Designing an antibody Fv against an actinomycete ferredoxin

The surface this antibody covers on ferredoxin from Actinomycetes is mostly loops, with hydrophobic side chains flanked by acidic ones.

Target: MTDTGTRTASGAGVTITIDHELCYGTGACARRASDVFVILGDVQAETGKSYVRADVAWDQVDGATVKSAADACPWAAIEVSG

Starting design: VH: QVQLVQSGAEVKKPGSSVKVSCKASGGTFDNLAISWVRQAPGQGLEWMGWILIEYGKTNYAQKFQGRVIITADESSNTAYMELNSLKSEDTAVYYCAKLAVRIRVGGGYTPANYLDIWGQGTMVTVSS VL: DIVLTQTPLSLPVSLGDQASISCRSSQSVPPDSRHFSLHWYLQKPGQSPKLLIYKISNRASGVPDRFSGSGSGTDFTLKISRVEAEDLGVYFCSQSYGPKSITFGAGTKLELK

Predicted starting complex, target first:
Amino acid sequence: MTDTGTRTASGAGVTITIDHELCYGTGACARRASDVFVILGDVQAETGKSYVRADVAWDQVDGATVKSAADACPWAAIEVSG
Amino acid sequence: QVQLVQSGAEVKKPGSSVKVSCKASGGTFDNLAISWVRQAPGQGLEWMGWILIEYGKTNYAQKFQGRVIITADESSNTAYMELNSLKSEDTAVYYCAKLAVRIRVGGGYTPANYLDIWGQGTMVTVSS
Amino acid sequence: DIVLTQTPLSLPVSLGDQASISCRSSQSVPPDSRHFSLHWYLQKPGQSPKLLIYKISNRASGVPDRFSGSGSGTDFTLKISRVEAEDLGVYFCSQSYGPKSITFGAGTKLELK
Repeated sequence: MTDTGTRTASGAGVTITIDHELCYGTGACARRASDVFVILGDVQAETGKSYVRADVAWDQVDGATVKSAADACPWAAIEVSG
Repeated sequence: QVQLVQSGAEVKKPGSSVKVSCKASGGTFDNLAISWVRQAPGQGLEWMGWILIEYGKTNYAQKFQGRVIITADESSNTAYMELNSLKSEDTAVYYCAKLAVRIRVGGGYTPANYLDIWGQGTMVTVSS
Repeated sequence: DIVLTQTPLSLPVSLGDQASISCRSSQSVPPDSRHFSLHWYLQKPGQSPKLLIYKISNRASGVPDRFSGSGSGTDFTLKISRVEAEDLGVYFCSQSYGPKSITFGAGTKLELK
């Protein structure tokens, strides 16, 4: 593995960074903000990771809601700026 | 105020298994994670793995992969460590410890991953 | 895996001495520090280990200010400004790399001359 596994998505002044080295696919973020986050991969085999959905409606994203969803991550894998 | 209380000492034969319990009490727990660490007599500390109790997620040290099974009962905040195919080299004190997974920094969180509260230890002796 | 090398392995002192314990990491600490963390534990005779310092320099609750941690890159240090009898025991440095791994140094025994 030569990549840290960090994923970044931005829109409407909000930047979301997800660090796959810290994410264990608990689903806490997706349960709280399912219009922004999704878990992809096999959660049972620890390959399930959080992603920012490709179809995010950025003009409808509430930064405070996304921050609350990120704060639910056990190892703080998700950072929100903007 | 948080306490981790482990099950009592055990004497085991080679080839058998042992299951040690670790009950967390005395606090309100958010993202409770229990790590297992062992210490052979006169030796240093060796991390075995952790469990994130609410989600049942585990991670095992490479050395123990395939021999250790860490489980939990969320309703009682109890973690269990089972070590199979015991050898005399597995004679050690087995500790559970609460893994502080994150800390608050300003308005957010950062990963931490230190062992803030330790159980009293469980001596497991493997002898023929 | 990251290897931590502690020196010295035994540190004889007199009460009131300053003590210094070194922990060297096989890998340099990344600038972001979100993955790599370095901690110190004290195991007094007959007791479980207890957290002393977390994330290089932060004292755990109840730890006296005569303990300080510092370091960067590959080199980390625990200092005790005036050793007291209650400080005797084995000191372990430990690293964590996110939730992925935890390793320990071999320990430094702080003991009376």

Initially, VH Trp50, VH Leu52, VH Val101 and VL Pro99 surround target Trp75, with target Leu22, Tyr24 and Pro74 also covered. VL Arg34 and VL Lys100 pair with target Glu79 and Glu21, respectively. Binder residues are marked VH or VL, and all others are the target's. Numbering is sequential along each chain. All structures here are predicted, and every binding outcome is computed from them, not measured.

Round 1. Q: What does VH Gly107Asp/Tyr109Lys/Thr110Ala do in CDR-H3? A: It underperforms the starting design in silico. The backbone hydrogen bond from VH Gly107 to Lys67 disappears, and lysine only grazes Asp71, where the tyrosine ring rested. Opposite charges apparently do not make up for that close fit.

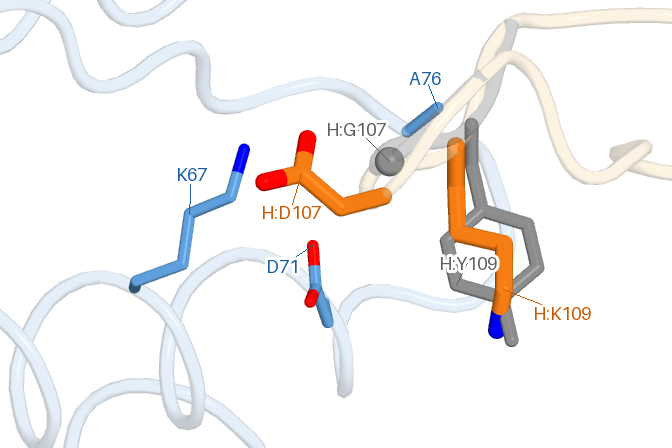
VH Gly107Asp/Tyr109Lys near target Lys67, Asp71 and Ala76, with old side chains gray, new ones orange and target residues blue. Only one of the repeated predictions is pictured each time, with dashes for its possible hydrogen bonds; only those that persist from model to model count as bonds in the text.

Round 2. Q: How does VH Ala33Val/Glu54Asp/Leu99Asp/Gly108Arg fare? A: The predicted loss is large, with no reliable placement of the antibody. None of these positions had a firm contact, so the contacts offer no explanation. One possibility is that aspartate replacing VH Leu99 buries a charge near Trp75.

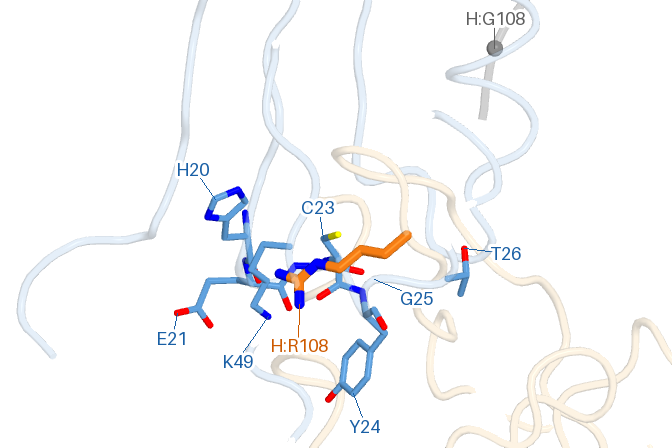
VH Gly108Arg, overlaid on the earlier design's pose, with target His20 through Thr26 and Lys49.

Round 3. Q: What about VH Val101Thr/Gly108Arg with VL Lys100Arg? A: Predicted affinity is higher, and this becomes the best design so far. Threonine, similar to valine in shape, stays against Trp75 and adds a hydrogen bond to the Pro74 backbone. VH Arg108 forms a salt bridge with Glu79, while VL Arg100 keeps the one with Glu21. Nearby, VL Tyr97 gains a hydrogen bond to Glu21. The added polar contacts plausibly share the credit.

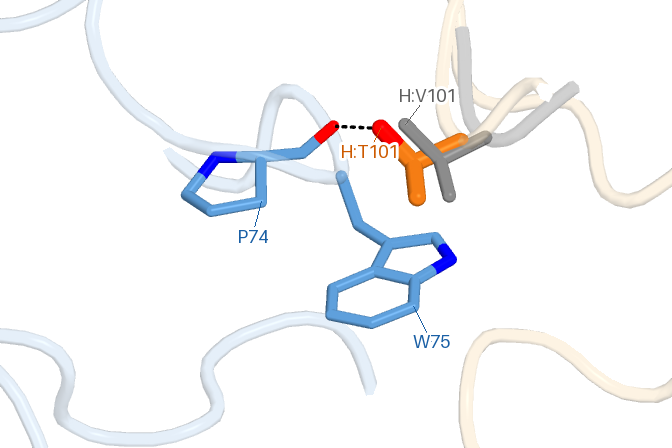
VH Val101Thr beside target Pro74 and Trp75.

Round 4. Q: What follows from VH Thr101Ala/Asn113Ile with VL Arg34Met? A: The modelled interaction gets much weaker, and no dependable complex emerges. The replacements cannot supply the side-chain hydrogen bonds to the Pro74 backbone and Trp75, or the salt bridge to Glu79. Even this greasy patch seems to need polar anchors.

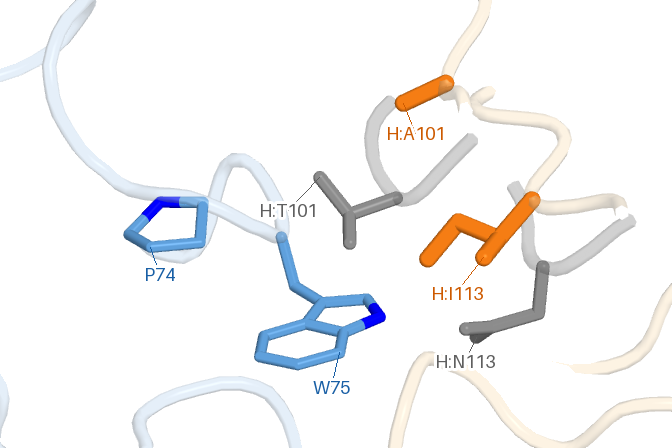
VH Thr101Ala/Asn113Ile, superimposed on the earlier design's pose, with target Pro74 and Trp75.

Round 5. Q: How about VH Thr58Asn/Asn59Ile/Tyr109Phe with VL Tyr97Phe? A: The combination is predicted to be deleterious. VH Ile59 still touches Tyr24 but lacks asparagine's hydrogen bond, and VL Phe97 has no hydroxyl to offer Glu21. VH Phe109 remains against Asp71, so the missing hydrogen bonds are the likelier cause.

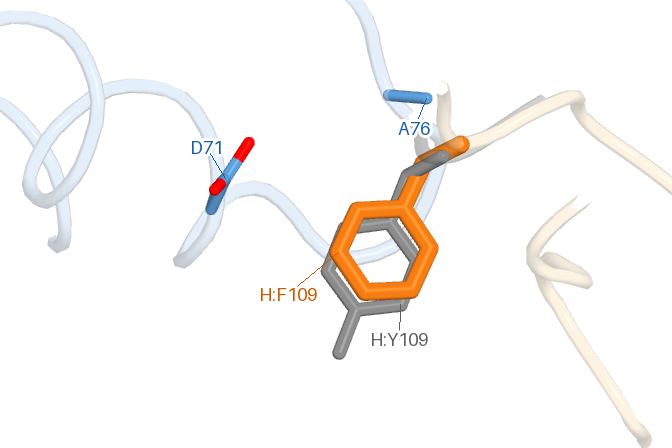
VH Tyr109Phe beside target Asp71 and Ala76.

Round 6. Q: What happens with VH Thr101Phe/Pro111Phe and VL Arg34Ser? A: Predicted affinity is far lower. VH Phe101 meets Trp75 without bonding to the Pro74 backbone, and VH Phe111 keeps Leu22 but loses Ala76. In CDR-L1, serine hydrogen-bonds to Asp19 but gives up arginine's links to Glu79 and the Ala76 backbone. Bulk appears to be a poor substitute for these specific contacts.

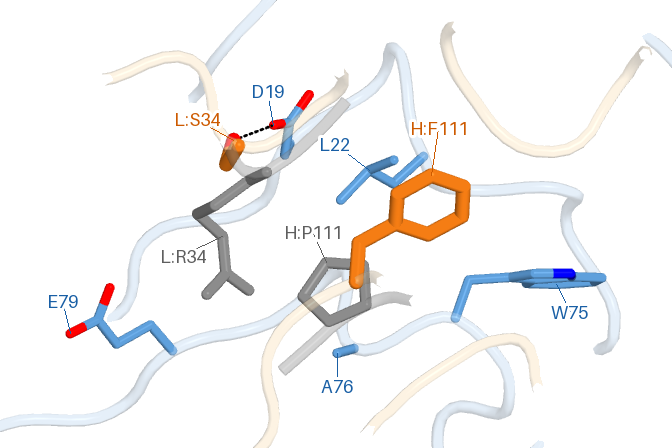
VH Pro111Phe and VL Arg34Ser among target Asp19, Leu22, Trp75, Ala76 and Glu79.

Round 7. Q: Where does VH Tyr55Trp/Asn59Ser with VL Pro99Val lead? A: It leads to a predicted loss. The larger ring in CDR-H2 extends to Arg31, but VH Ser59 loses the hydrogen bond to Tyr24, perhaps because it is too short. VL Val99 keeps Tyr24 and Trp75 while letting go of Leu22.

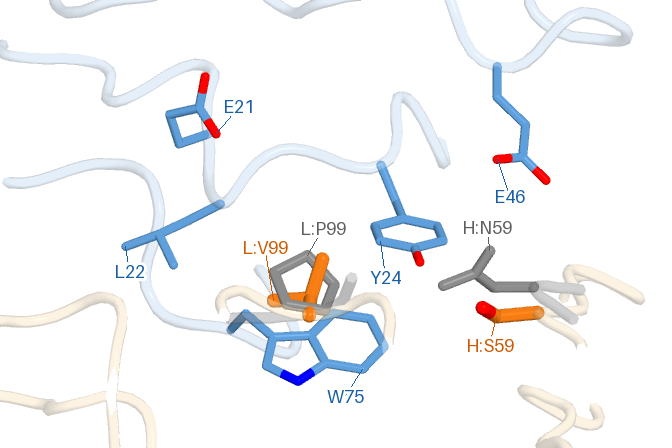
VL Pro99Val and VH Asn59Ser near target Leu22, Tyr24 and Trp75.

Round 8. Q: What is the effect of VH Ala33Ile/Thr110Val with VL Asp32Asn/Phe36Asn? A: It outperforms the round 3 design in silico and replaces it. In CDR-H1, isoleucine reaches Trp75, which alanine did not, plausibly filling a hydrophobic gap. The other changed residues make little or no contact. VH Tyr55 also gains a hydrogen bond to Arg31, while VH Asn113 loses its bond to Trp75, suggesting that bond is dispensable.

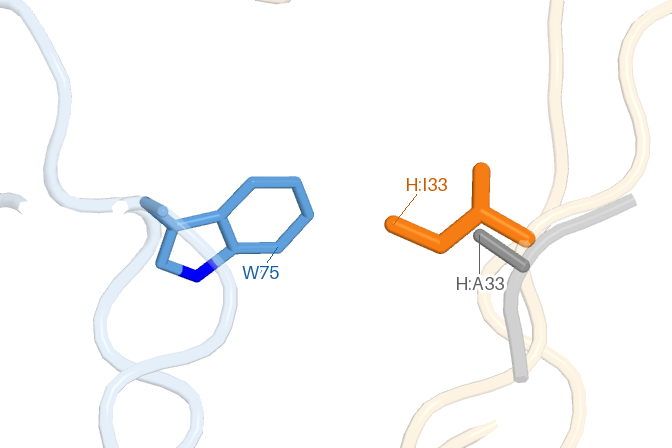
VH Ala33Ile beside target Trp75.

Round 9. Q: What comes of VH Leu52Gln with VL Gly98Glu/Arg100Thr? A: The result is a large predicted loss, with the binding orientation left uncertain. Glutamine replaces a hydrophobic neighbour of Thr26 and Trp75. CDR-L3 gives up its salt bridge to Glu21 and acquires a negative charge, which this acidic edge may repel.

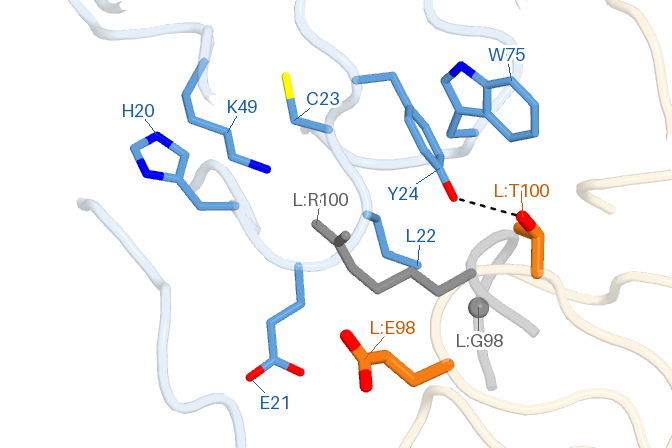
VL Gly98Glu/Arg100Thr near target Glu21, Leu22, Tyr24 and Trp75.

Round 10. Q: And VH Asn31Met/Trp50Phe/Arg102Met? A: This is predicted to be strongly deleterious, and again the complex cannot be modelled with confidence. Methionine cannot reproduce the hydrogen bonds from VH Arg102 to the Asp71 and Cys73 backbone. Phenylalanine also offers Tyr24 and Trp75 less surface than tryptophan. Either could matter.

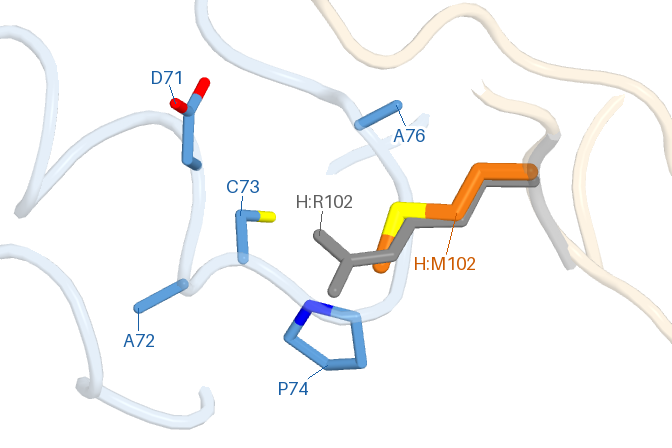
VH Arg102Met near target Asp71, Cys73 and Pro74.

Round 11. Q: How does VH Ile33Leu with VL Arg34Ser/Pro99Tyr compare? A: The modelled interaction gets weaker. VH Leu33 still meets Trp75, and VL Tyr99 adds contact with Leu22 and a hydrogen bond to the Trp75 backbone. However, VL Ser34 forfeits salt bridges to Asp19 and Glu79, which probably outweighs those additions.

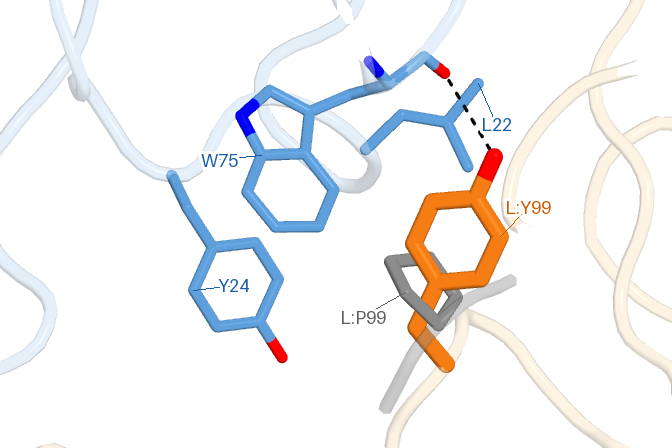
VL Pro99Tyr beside target Leu22, Tyr24 and Trp75.

Round 12. Q: What does VH Ile33Val/Thr101Pro/Arg104Leu/Val110Glu bring? A: It underperforms by a wide margin in silico. VH Val33 touches both Pro74 and Trp75, but VH Pro101 no longer holds either, and VH Leu104 loses the salt bridge to Asp71. The trouble therefore seems to lie in CDR-H3.

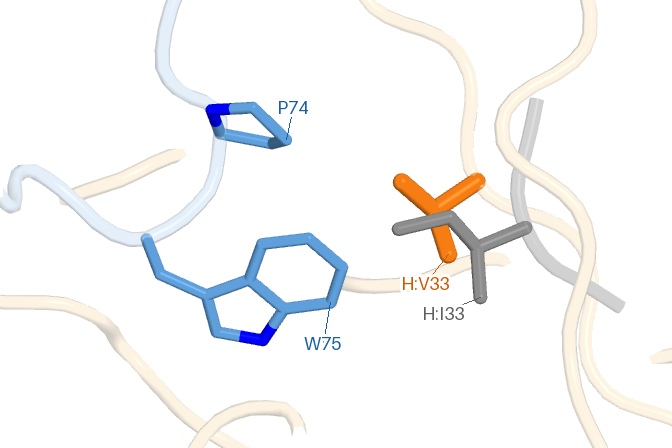
VH Ile33Val beside target Pro74 and Trp75.

Round 13. Q: What about VH Glu54Asp/Ala100Val with VL His35Arg? A: This gives a predicted gain and is now the best design so far. Histidine hydrogen-bonded to Asp19; the longer, positively charged arginine forms salt bridges with Asp19 and Asp3 and bonds to the Thr4 backbone. Neither changed VH residue holds a lasting contact, so arginine is the likely, though unproven, source. The gain comes despite VH Arg108 losing its bridge to Glu79.

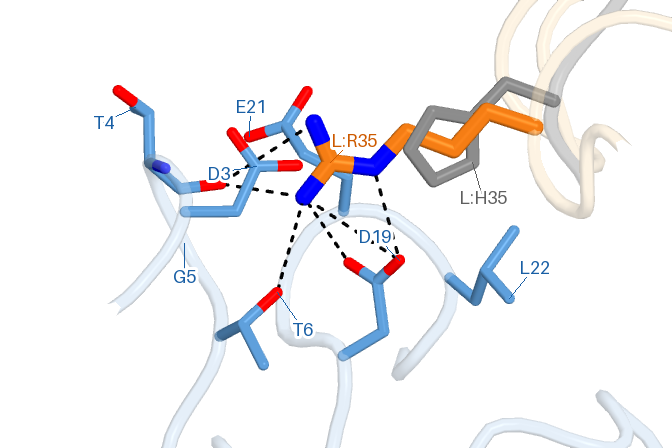
VL His35Arg among target Asp3, Thr4, Asp19 and Glu21.

Round 14. Q: How does VH Asn31Phe with VL Pro30Ser/Asn58Asp turn out? A: It is predicted to be neutral, so the round 13 design stays. Phenylalanine lies against Pro74 as asparagine did, and both VL positions remain out of contact. Elsewhere, a salt bridge gained at Glu46 may offset one lost at Asp3.

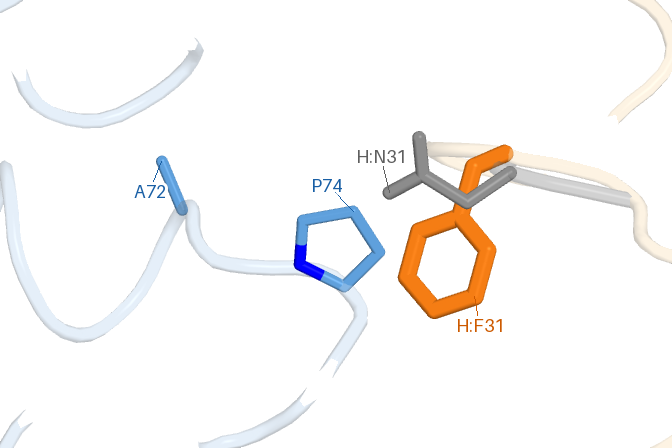
VH Asn31Phe near target Ala72 and Pro74.

Round 15. Q: What results from VH Leu52Tyr/Arg104Asn with VL Pro99Ile? A: Predicted affinity is much lower. Tyrosine spreads across Tyr24, Thr26, Pro74 and Trp75, and VL Ile99 adds a backbone hydrogen bond to Glu21. Yet VH Trp50 loses contact with Tyr24 and VH Asn59 its hydrogen bond there, suggesting crowding. VH Asn104 also drops the salt bridge to Asp71.

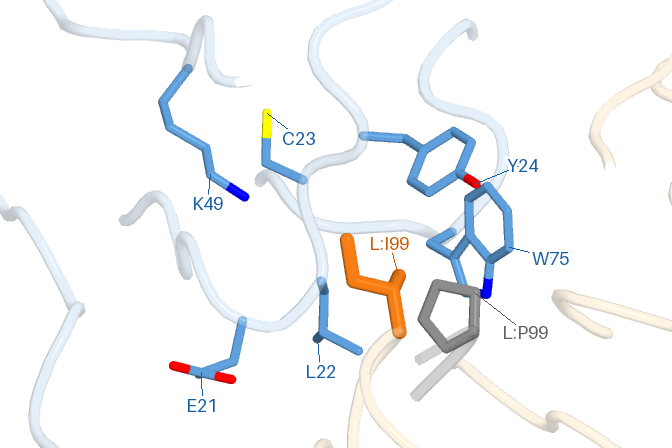
VL Pro99Ile near target Glu21, Leu22, Tyr24 and Trp75.

The best design overall is that of round 13, which combines the changes of rounds 3, 8 and 13. It far outperforms the start in silico, with a confidently predicted interface.

Final design: VH: QVQLVQSGAEVKKPGSSVKVSCKASGGTFDNLIISWVRQAPGQGLEWMGWILIDYGKTNYAQKFQGRVIITADESSNTAYMELNSLKSEDTAVYYCAKLVTRIRVGGRYVPANYLDIWGQGTMVTVSS VL: DIVLTQTPLSLPVSLGDQASISCRSSQSVPPNSRRNSLHWYLQKPGQSPKLLIYKISNRASGVPDRFSGSGSGTDFTLKISRVEAEDLGVYFCSQSYGPRSITFGAGTKLELK

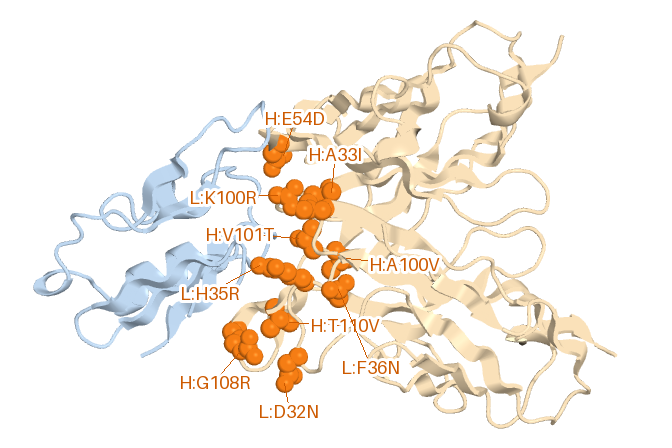
The final complex, with the target pale blue, the binder pale orange and side chains that differ from the start as orange spheres.

What does this target want from a binder? Since changes came in groups, each position's role is an inference. Around Leu22, Tyr24 and Trp75, the predictions favor a snug hydrophobic set: VH Ile33, Trp50, Leu52 and Pro111, with VL Pro99. They favor hydrogen-bonding side chains alongside it: VH Thr101 for the Pro74 backbone, VH Arg102 for the Asp71 and Cys73 backbone, VH Asn59 for Tyr24 and VL Tyr97 for Glu21.

On the acidic rim they favor arginine: VH Arg104 at Asp71, VL Arg34 at Glu79, VL Arg35 at Asp3 and Asp19, and VL Arg100 beside Glu21. They disfavor removing these charges and hydrogen bonds, adding acids to CDR-H3 or CDR-L3, and crowding the centre with larger rings, even when the new side chain touches more of the target.